Interviewer: The target is a bacterial aldo/keto reductase, with this sequence: IARWGVSNLDIKAMTRMEEIDGADRCQTNQVLYHLGSRGVEYDLLPFLRERDMPMMAYSPLGRGGLLEHPALRAVADRHATEPAQIALAALLRLEDVVLIPKASTVAHVEANAEALDIRLDEEDFAVLDHAFLPPTKPEPLVII

The starting minibinder is: QNGPGAFFEIEGSDEPFVELPPEPYPYDGKTYTLEEVLALAKEEKDRKFVRKLYEFLKEVERER

Co-folded model of the target and the binder:
């Protein structure tokens, strides 16, 4: 076994897992994360950051309704790109968040790479945070 | 995506990763049973760890 990670573990579960010999080699925790589900930003992301463990986002474009939000269109127009690219760029602003590392198609690989080049500024995040509120308290981990 | 799980990168495999139940992962690859993962782990220390991790994941799922 070269590398390994876990999925859908909250802080309590992660803390308990640390008691297993060899668990310190865990490379990532894959969880639901997108602009419509930001709860993990409150305490799980800082918890993983303290351990130098990237958080892997699954379903980073959410379900079908997220990309139709007018705030994503507005920011996409400012950057001459598409809402999906802005949604991905918003998550990738965090250096310790990764998208699913192996895309299943060439188009997915290209979309992920393109989002890395987008630089969102303070005005962009003002629009996005107003439309997609950051968490203000601990929330149970969402599992879908 | 259905609950606590683990996934592994196996040395010498063409598959990008092997998922340990209880949850299949959204990849065209196969979901592996505990015994199949143990068969891929070449060292006894790795097999022992995989068993411990598997039992832990089952406990977390039951507590949900």
């Amino acid at each position: 076994i070269a590398r390994w990670g876990v999925s859908n573990l909250d802080i309590k579960a992660m803390t308990r897992m640390e008691e297993i010999d060899g668990a310190d080699r865990c490379q990532t925790n894959q969880v639901l994360y997108h602009l419509g589900s930001r709860g993990v930003e409150y305490d799980l992301l800082p918890f993983l950051r303290e351990r130098d463990m990237p958080m892997m986002a699954y379903s980073p474009l959410g379900r079908g309704g997220l990309l139709e939000h007018p705030a994503l269109r507005a920011v996409a127009d400012r950057h001459a790109t598409e809402p999906a690219q802005i949604a991905l760029a918003a998550l990738l602003r965090l250096e310790d968040v990764v998208l699913i590392p192996k895309a299943s198609t060439v188009a997915h690989v290209e979309a992920n790479a393109e989002a890395l080049d987008i630089r969102l500024d303070e005005e962009d995040f003002a629009v996005l945070d107003h439309a997609f509120l950051p968490p203000t308290k601990p929330e149970p981990l969402v599992i879908i | 995506q259905n609950g606590p799980g683990a996934f592994f990168e196996i040395e010498g495999s063409d598959e990008p990763f092997v998922e340990l139940p209880p949850e299949p992962y959204p990849y065209d690859g196969k979901t592996y049973t505990l015994e199949e993962v143990l068969a891929l782990a070449k060292e006894e220390k790795d097999r022992k760890f995989v068993r411990k991790l598997y039992e832990f994941l089952k406990e977390v799922e039951r507590e949900r």

Designer: Every structure and binding outcome here is computed rather than measured.

Interviewer: What happens with the binder edits F7M and F49L?

Designer: F7, on the binder's first strand, pairs its backbone with target G5 and packs against target G5, V6, T28 and M56. F49, on the second helix, covers target W4 and I20 through A23. By the model, the variant is about as likely to bind as the start, which remains the incumbent. M7 keeps the pairing and trades target T28 and M56 for Q30, while L49 reaches only W4. Neither aromatic ring seems essential when a hydrophobic side chain replaces it.

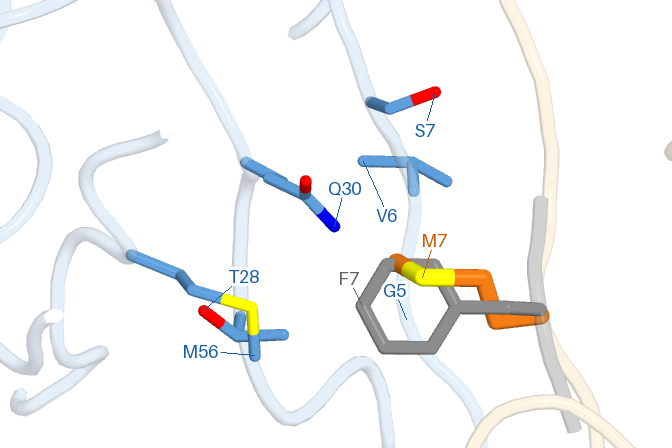
Binder edit F7M beside target G5, V6, S7, T28, Q30 and M56, with the old side chain gray, the new one orange and target residues blue. Dashes in these pictures mark polar contacts in a single prediction; the text goes by what most predictions agree on, which may be fewer bonds.

Interviewer: And G5A with A6F?

Designer: Both are on the first strand. Binder G5 pairs with the backbone of target S7, and A6 grazes target G5, V6 and S7. This variant is less likely to bind, by the model, and is dropped. A5 keeps the pairing and F6 lies against target W4 and V6, while binder F7 loses target M56. Added bulk may disturb how the strand sits, though either edit could be responsible.

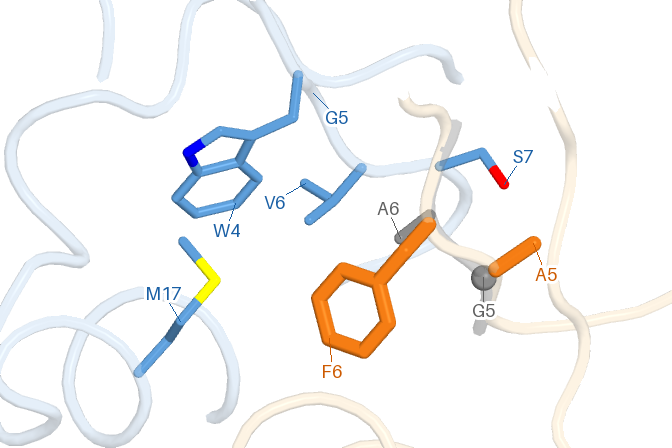
Binder edits G5A and A6F with target W4, G5, V6, S7 and M17.

Interviewer: What about A41L?

Designer: A41 sits in a binder loop with no steady target contact. The model finds the variant more likely to bind, so it becomes the incumbent. L41 reaches target I1, and binder E11 now rests against I1 and hydrogen-bonds to its backbone. The longer hydrophobic side chain probably closes a gap that alanine cannot span.

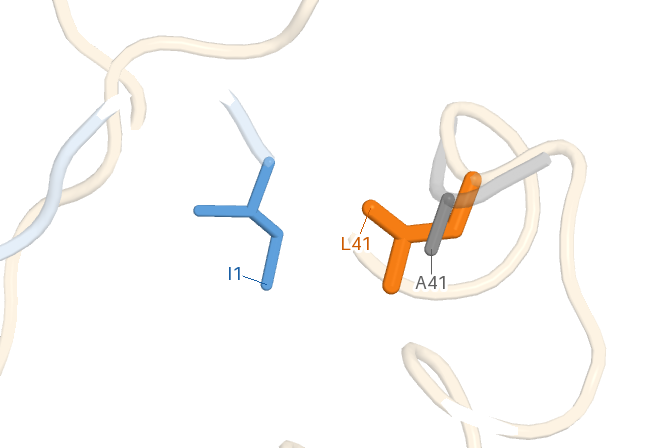
Binder edit A41L with target I1.

Interviewer: How do E19S and P21N fare?

Designer: Neither E19, on the binder's second strand, nor P21, in a loop, touches the target consistently. With both edits the design is more likely to bind, by the model, and they are carried forward alongside A41L. S19 still makes no steady contact and N21 only brushes target S7, while binder F49 and K52 loosen from target A23 and I20, respectively. The contacts don't explain the gain.

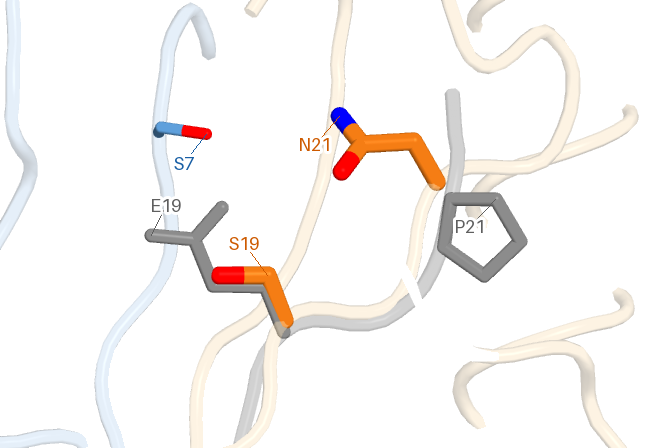
Binder edits P21N and E19S with target S7.

Interviewer: What comes of G3N with F7Y?

Designer: Binder G3, in the opening loop, makes a backbone hydrogen bond to target N8, and F7 lies on target G5, V6 and T28. The model makes this variant less likely to bind, so the incumbent stays. Both positions keep their backbone bonds, but Y7 shifts its packing to target S7. The tyrosine hydroxyl may fit poorly where phenylalanine sits, although G3N could also contribute.

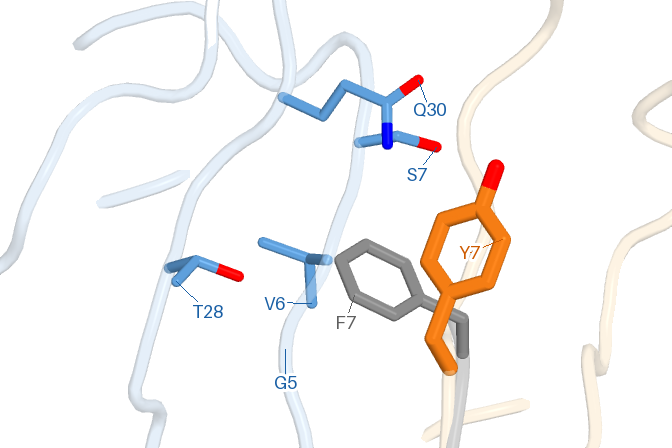
Binder edit F7Y with target G5, V6, S7, T28 and Q30.

Interviewer: And F7Y together with E11R and L53N?

Designer: F7 has the contacts just described, binder loop residue E11 touches target I1 and A2, and L53, on the second helix, rests on target W4 and M17. By the model, this variant is far less likely to bind, and it is discarded. Y7 now hydrogen-bonds to target T28, and R11 keeps the bond to I1's backbone but stops packing against that residue. N53 hardly reaches W4, and binder F49 loses target I20. Putting a small polar amide on a hydrophobic patch is a plausible cause, but no edit is isolated.

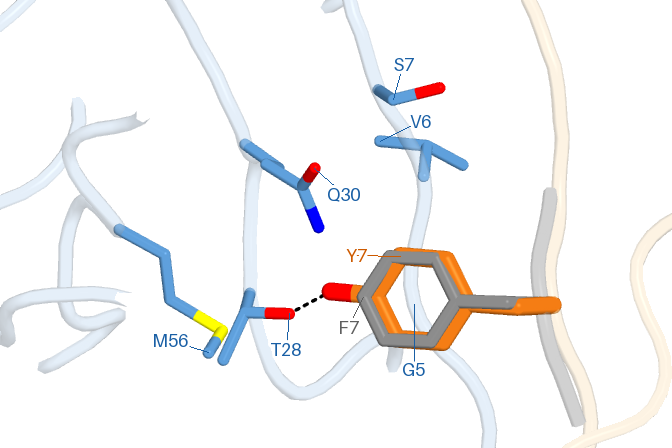
Binder edit F7Y with target G5, V6, S7, T28, Q30 and M56.

Interviewer: What about F8H, E9A and L53Q?

Designer: On the binder's first strand, F8 contacts target I1 and W4, while E9 pairs with the backbone of target A2 and R3 and forms a salt bridge with R3. L53 touches target W4 and M17. The combination is far less likely to bind, by the model, and is not kept. The binder cannot be placed reliably, so its new contacts are unknown. Losing hydrophobic cover around W4 along with the salt bridge may be too much at once.

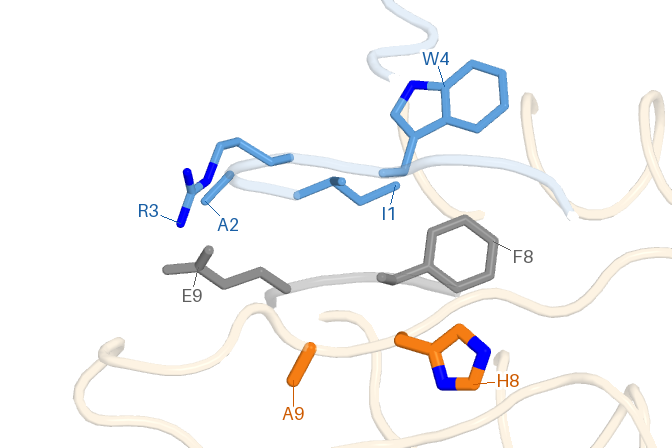
Binder edits F8H and E9A, laid onto the earlier design's pose, with target I1, A2, R3 and W4.

Interviewer: What does K52E do?

Designer: K52, on the binder's second helix, just skims target I20. The predicted likelihood of binding is about the same, and the incumbent holds. E52 packs against I20, presumably through the carbon portion of its side chain, so the sign of the charge seems to matter little here.

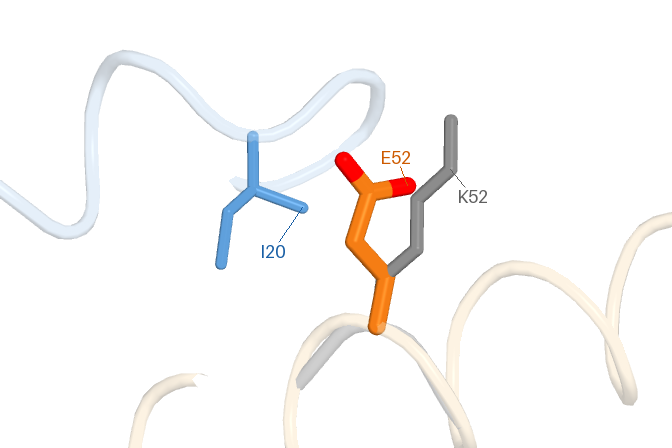
Binder edit K52E with target I20.

Interviewer: And E63R?

Designer: E63, near the end of that helix, forms a salt bridge with target R16. By the model, the variant is about as likely to bind, so E63 stays. R63 puts a positive charge near R16, while binder Q1 and N2 gain contacts with target I144 and N8, respectively. Either the salt bridge contributes little or those gains offset its loss.

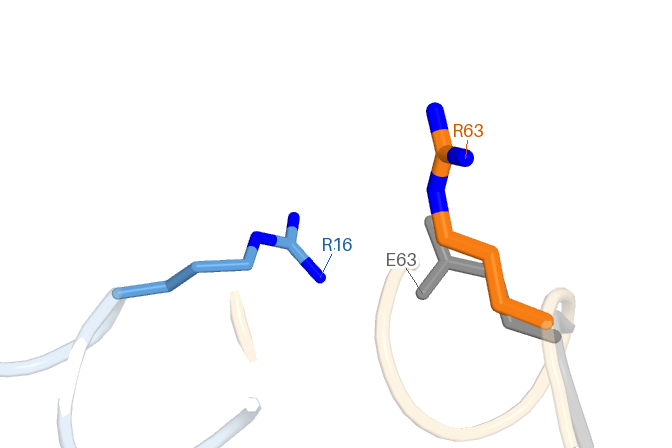
Binder edit E63R with target R16.

Interviewer: How does F49W fare?

Designer: In the incumbent, F49 touches target W4, I20 and G22. The model sees essentially no change in the likelihood of binding, and the edit is left behind. W49 keeps those contacts and adds target A23, but binder L53 loses target M17 and the opening loop rearranges its contacts. The site appears to accept a larger ring without rewarding it.

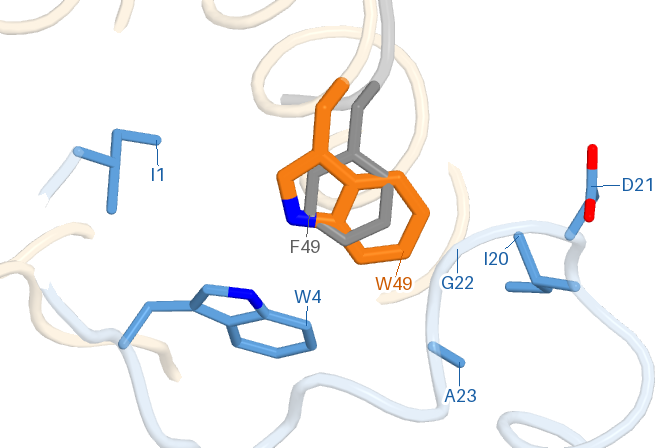
Binder edit F49W with target I1, W4 and I20 through A23.

Interviewer: What about L41M?

Designer: Binder L41 leans on target I1. Binding is about equally likely with methionine, by the model, so leucine remains. M41 touches I1 too, and the opening loop picks up target I144 and N8. Either hydrophobic side chain seems long enough to reach the isoleucine.

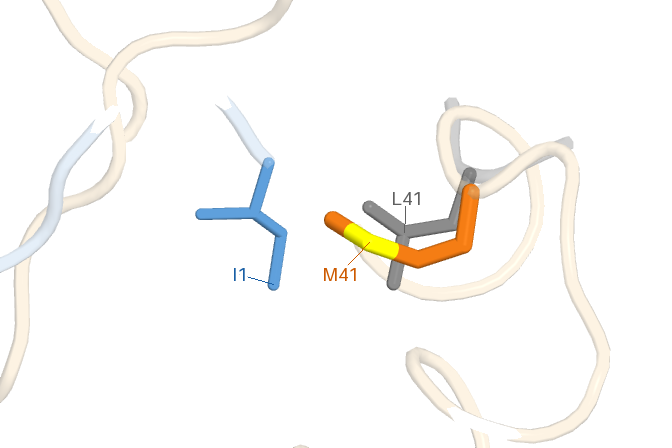
Binder edit L41M with target I1.

Interviewer: And D28S with G29E?

Designer: These binder loop residues have no lasting target contact. The model rates the variant about as likely to bind, and the incumbent is unchanged. S28 and E29 don't engage the target either, which may be why. The opening loop again gains target I144 and N8, without evident benefit.

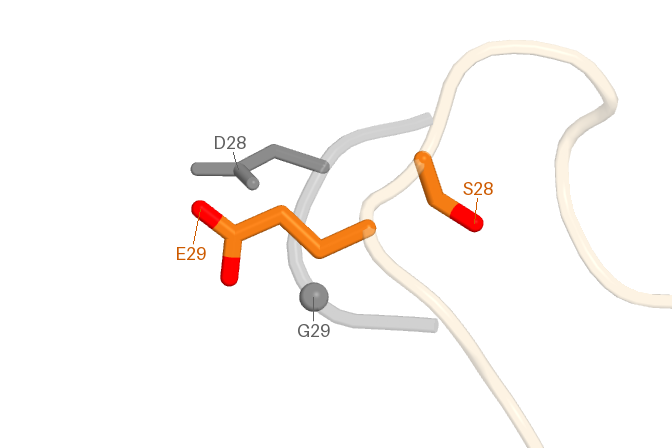
Binder edits D28S and G29E, with no target residue close enough to be drawn.

Interviewer: What if D28S and G29E come with K52E?

Designer: Of the original binder residues, only K52 meets the target, lightly, at I20. Predicted binding is again about as likely, so none of these edits is kept. E29 now forms a salt bridge with target K102, E52 rests on I20, and the opening loop adds contacts, while S28 stays free. An exposed salt bridge may gain little because water already solvates both charges well.

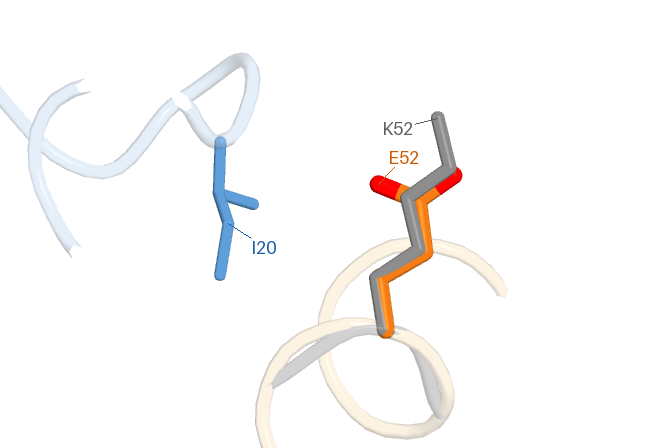
Binder edit K52E with target I20.

Interviewer: What happens with L53F?

Designer: Binder L53 sits against target W4 and M17. By the model, the variant is roughly as likely to bind as the incumbent, which stays. F53 adds target V6 and I20, while binder F49 trades I20 for A23, and binder K52 and F56 gain target I20 and L9, respectively. Leucine may already supply enough hydrophobic cover, with the ring partly redistributing it.

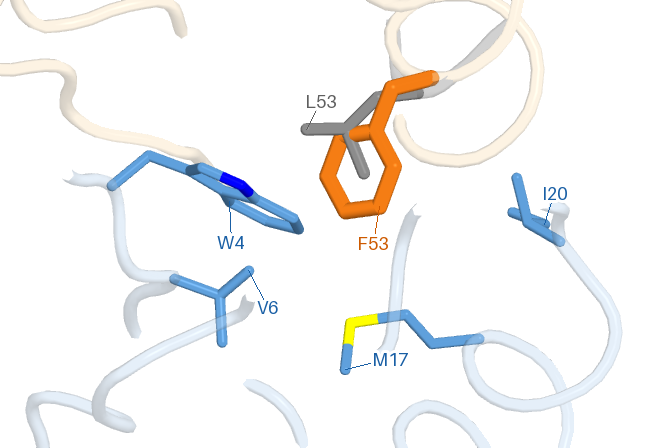
Binder edit L53F with target W4, V6, M17 and I20.

Interviewer: And F49M?

Designer: Binder F49 covers target W4, I20 and G22. The modelled likelihood of binding holds about level, and phenylalanine is retained. M49 keeps W4 and G22, while binder K52 takes up I20. As with leucine and tryptophan, this suggests a site tolerant of different hydrophobic shapes.

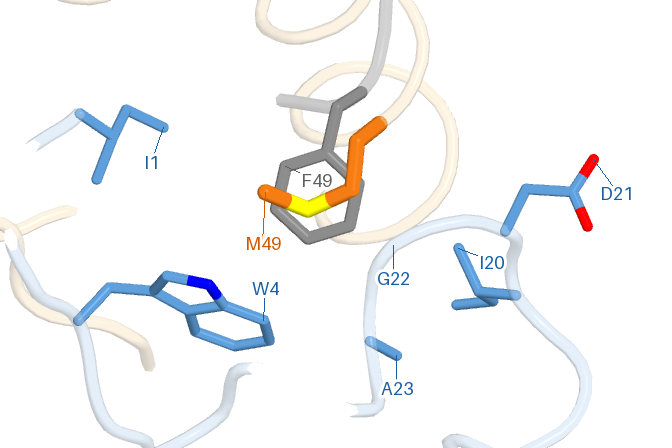
Binder edit F49M with target I1, W4 and I20 through A23.

Interviewer: What about N2V, P4Q and S13V?

Designer: All are in binder loops. N2 grazes target I143 and I144, P4 brushes target S7, N8 and L9, and S13 has no steady contact. This variant is more likely to bind, by the model, and becomes the incumbent. V2 packs against target Q30 and Y58, and its backbone hydrogen-bonds to target N8 and I144. Q4 lies on N8 and L9, while V13 stays unengaged. Binder L57 gains target L9, and F49 regains target A23. A better seated opening loop is a likely reason, though no single edit can take the credit.

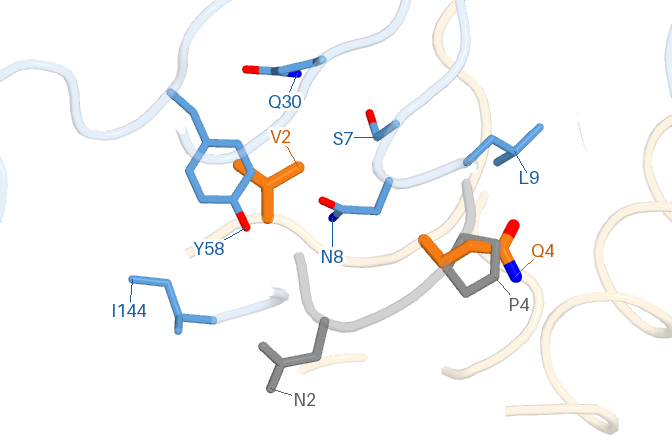
Binder edits N2V and P4Q, with the old binder laid onto the new pose, beside target S7, N8, L9, Q30, Y58 and I144.

Interviewer: Which design is best overall?

Designer: This incumbent, carrying N2V, P4Q, S13V, E19S, P21N and A41L. By the model, it is far more likely to bind than the start, and its interface is predicted with confidence. Its sequence is: QVGQGAFFEIEGVDEPFVSLNPEPYPYDGKTYTLEEVLALLKEEKDRKFVRKLYEFLKEVERER

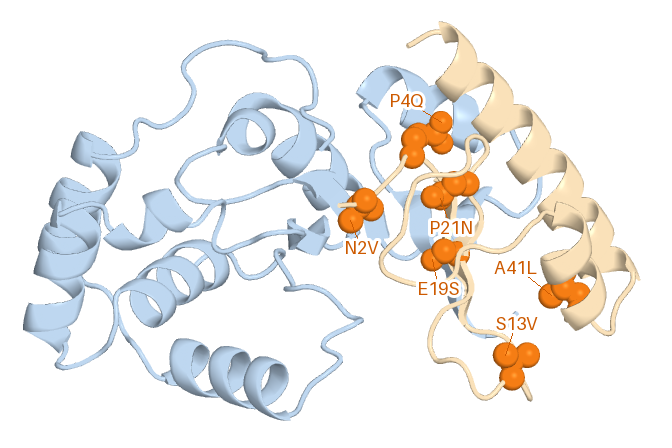
The whole final complex, with the target pale blue, the binder pale orange and side chains that differ from the start as orange spheres.

Interviewer: What does this target want from a binder?

Designer: The predictions favor a strand whose positions 5, 7 and 9 pair with the target's backbone from A2 to S7. That binder strand does best with small residues at 5 and 6, phenylalanine or methionine at 7, F8 against target I1 and W4, and E9 facing target R3.

Beside it, they favor a helix with hydrophobic side chains at binder 49, 53 and 56 covering target W4, M17 and I20, with some freedom of size at 49 and 53. Leucine or methionine at binder 41 reaches target I1, and V2 with Q4 appears to seat the opening loop against target N8, L9, Q30, Y58 and I144. Binder S19 and N21 are favored as a pair, for reasons the contacts don't reveal.

Charge reversals at binder 52 and 63 make little predicted difference. The changes to avoid, each seen only in combination, are added bulk at binder 5 and 6, tyrosine at 7, polar residues at 8 or 53, and loss of the glutamate at 9.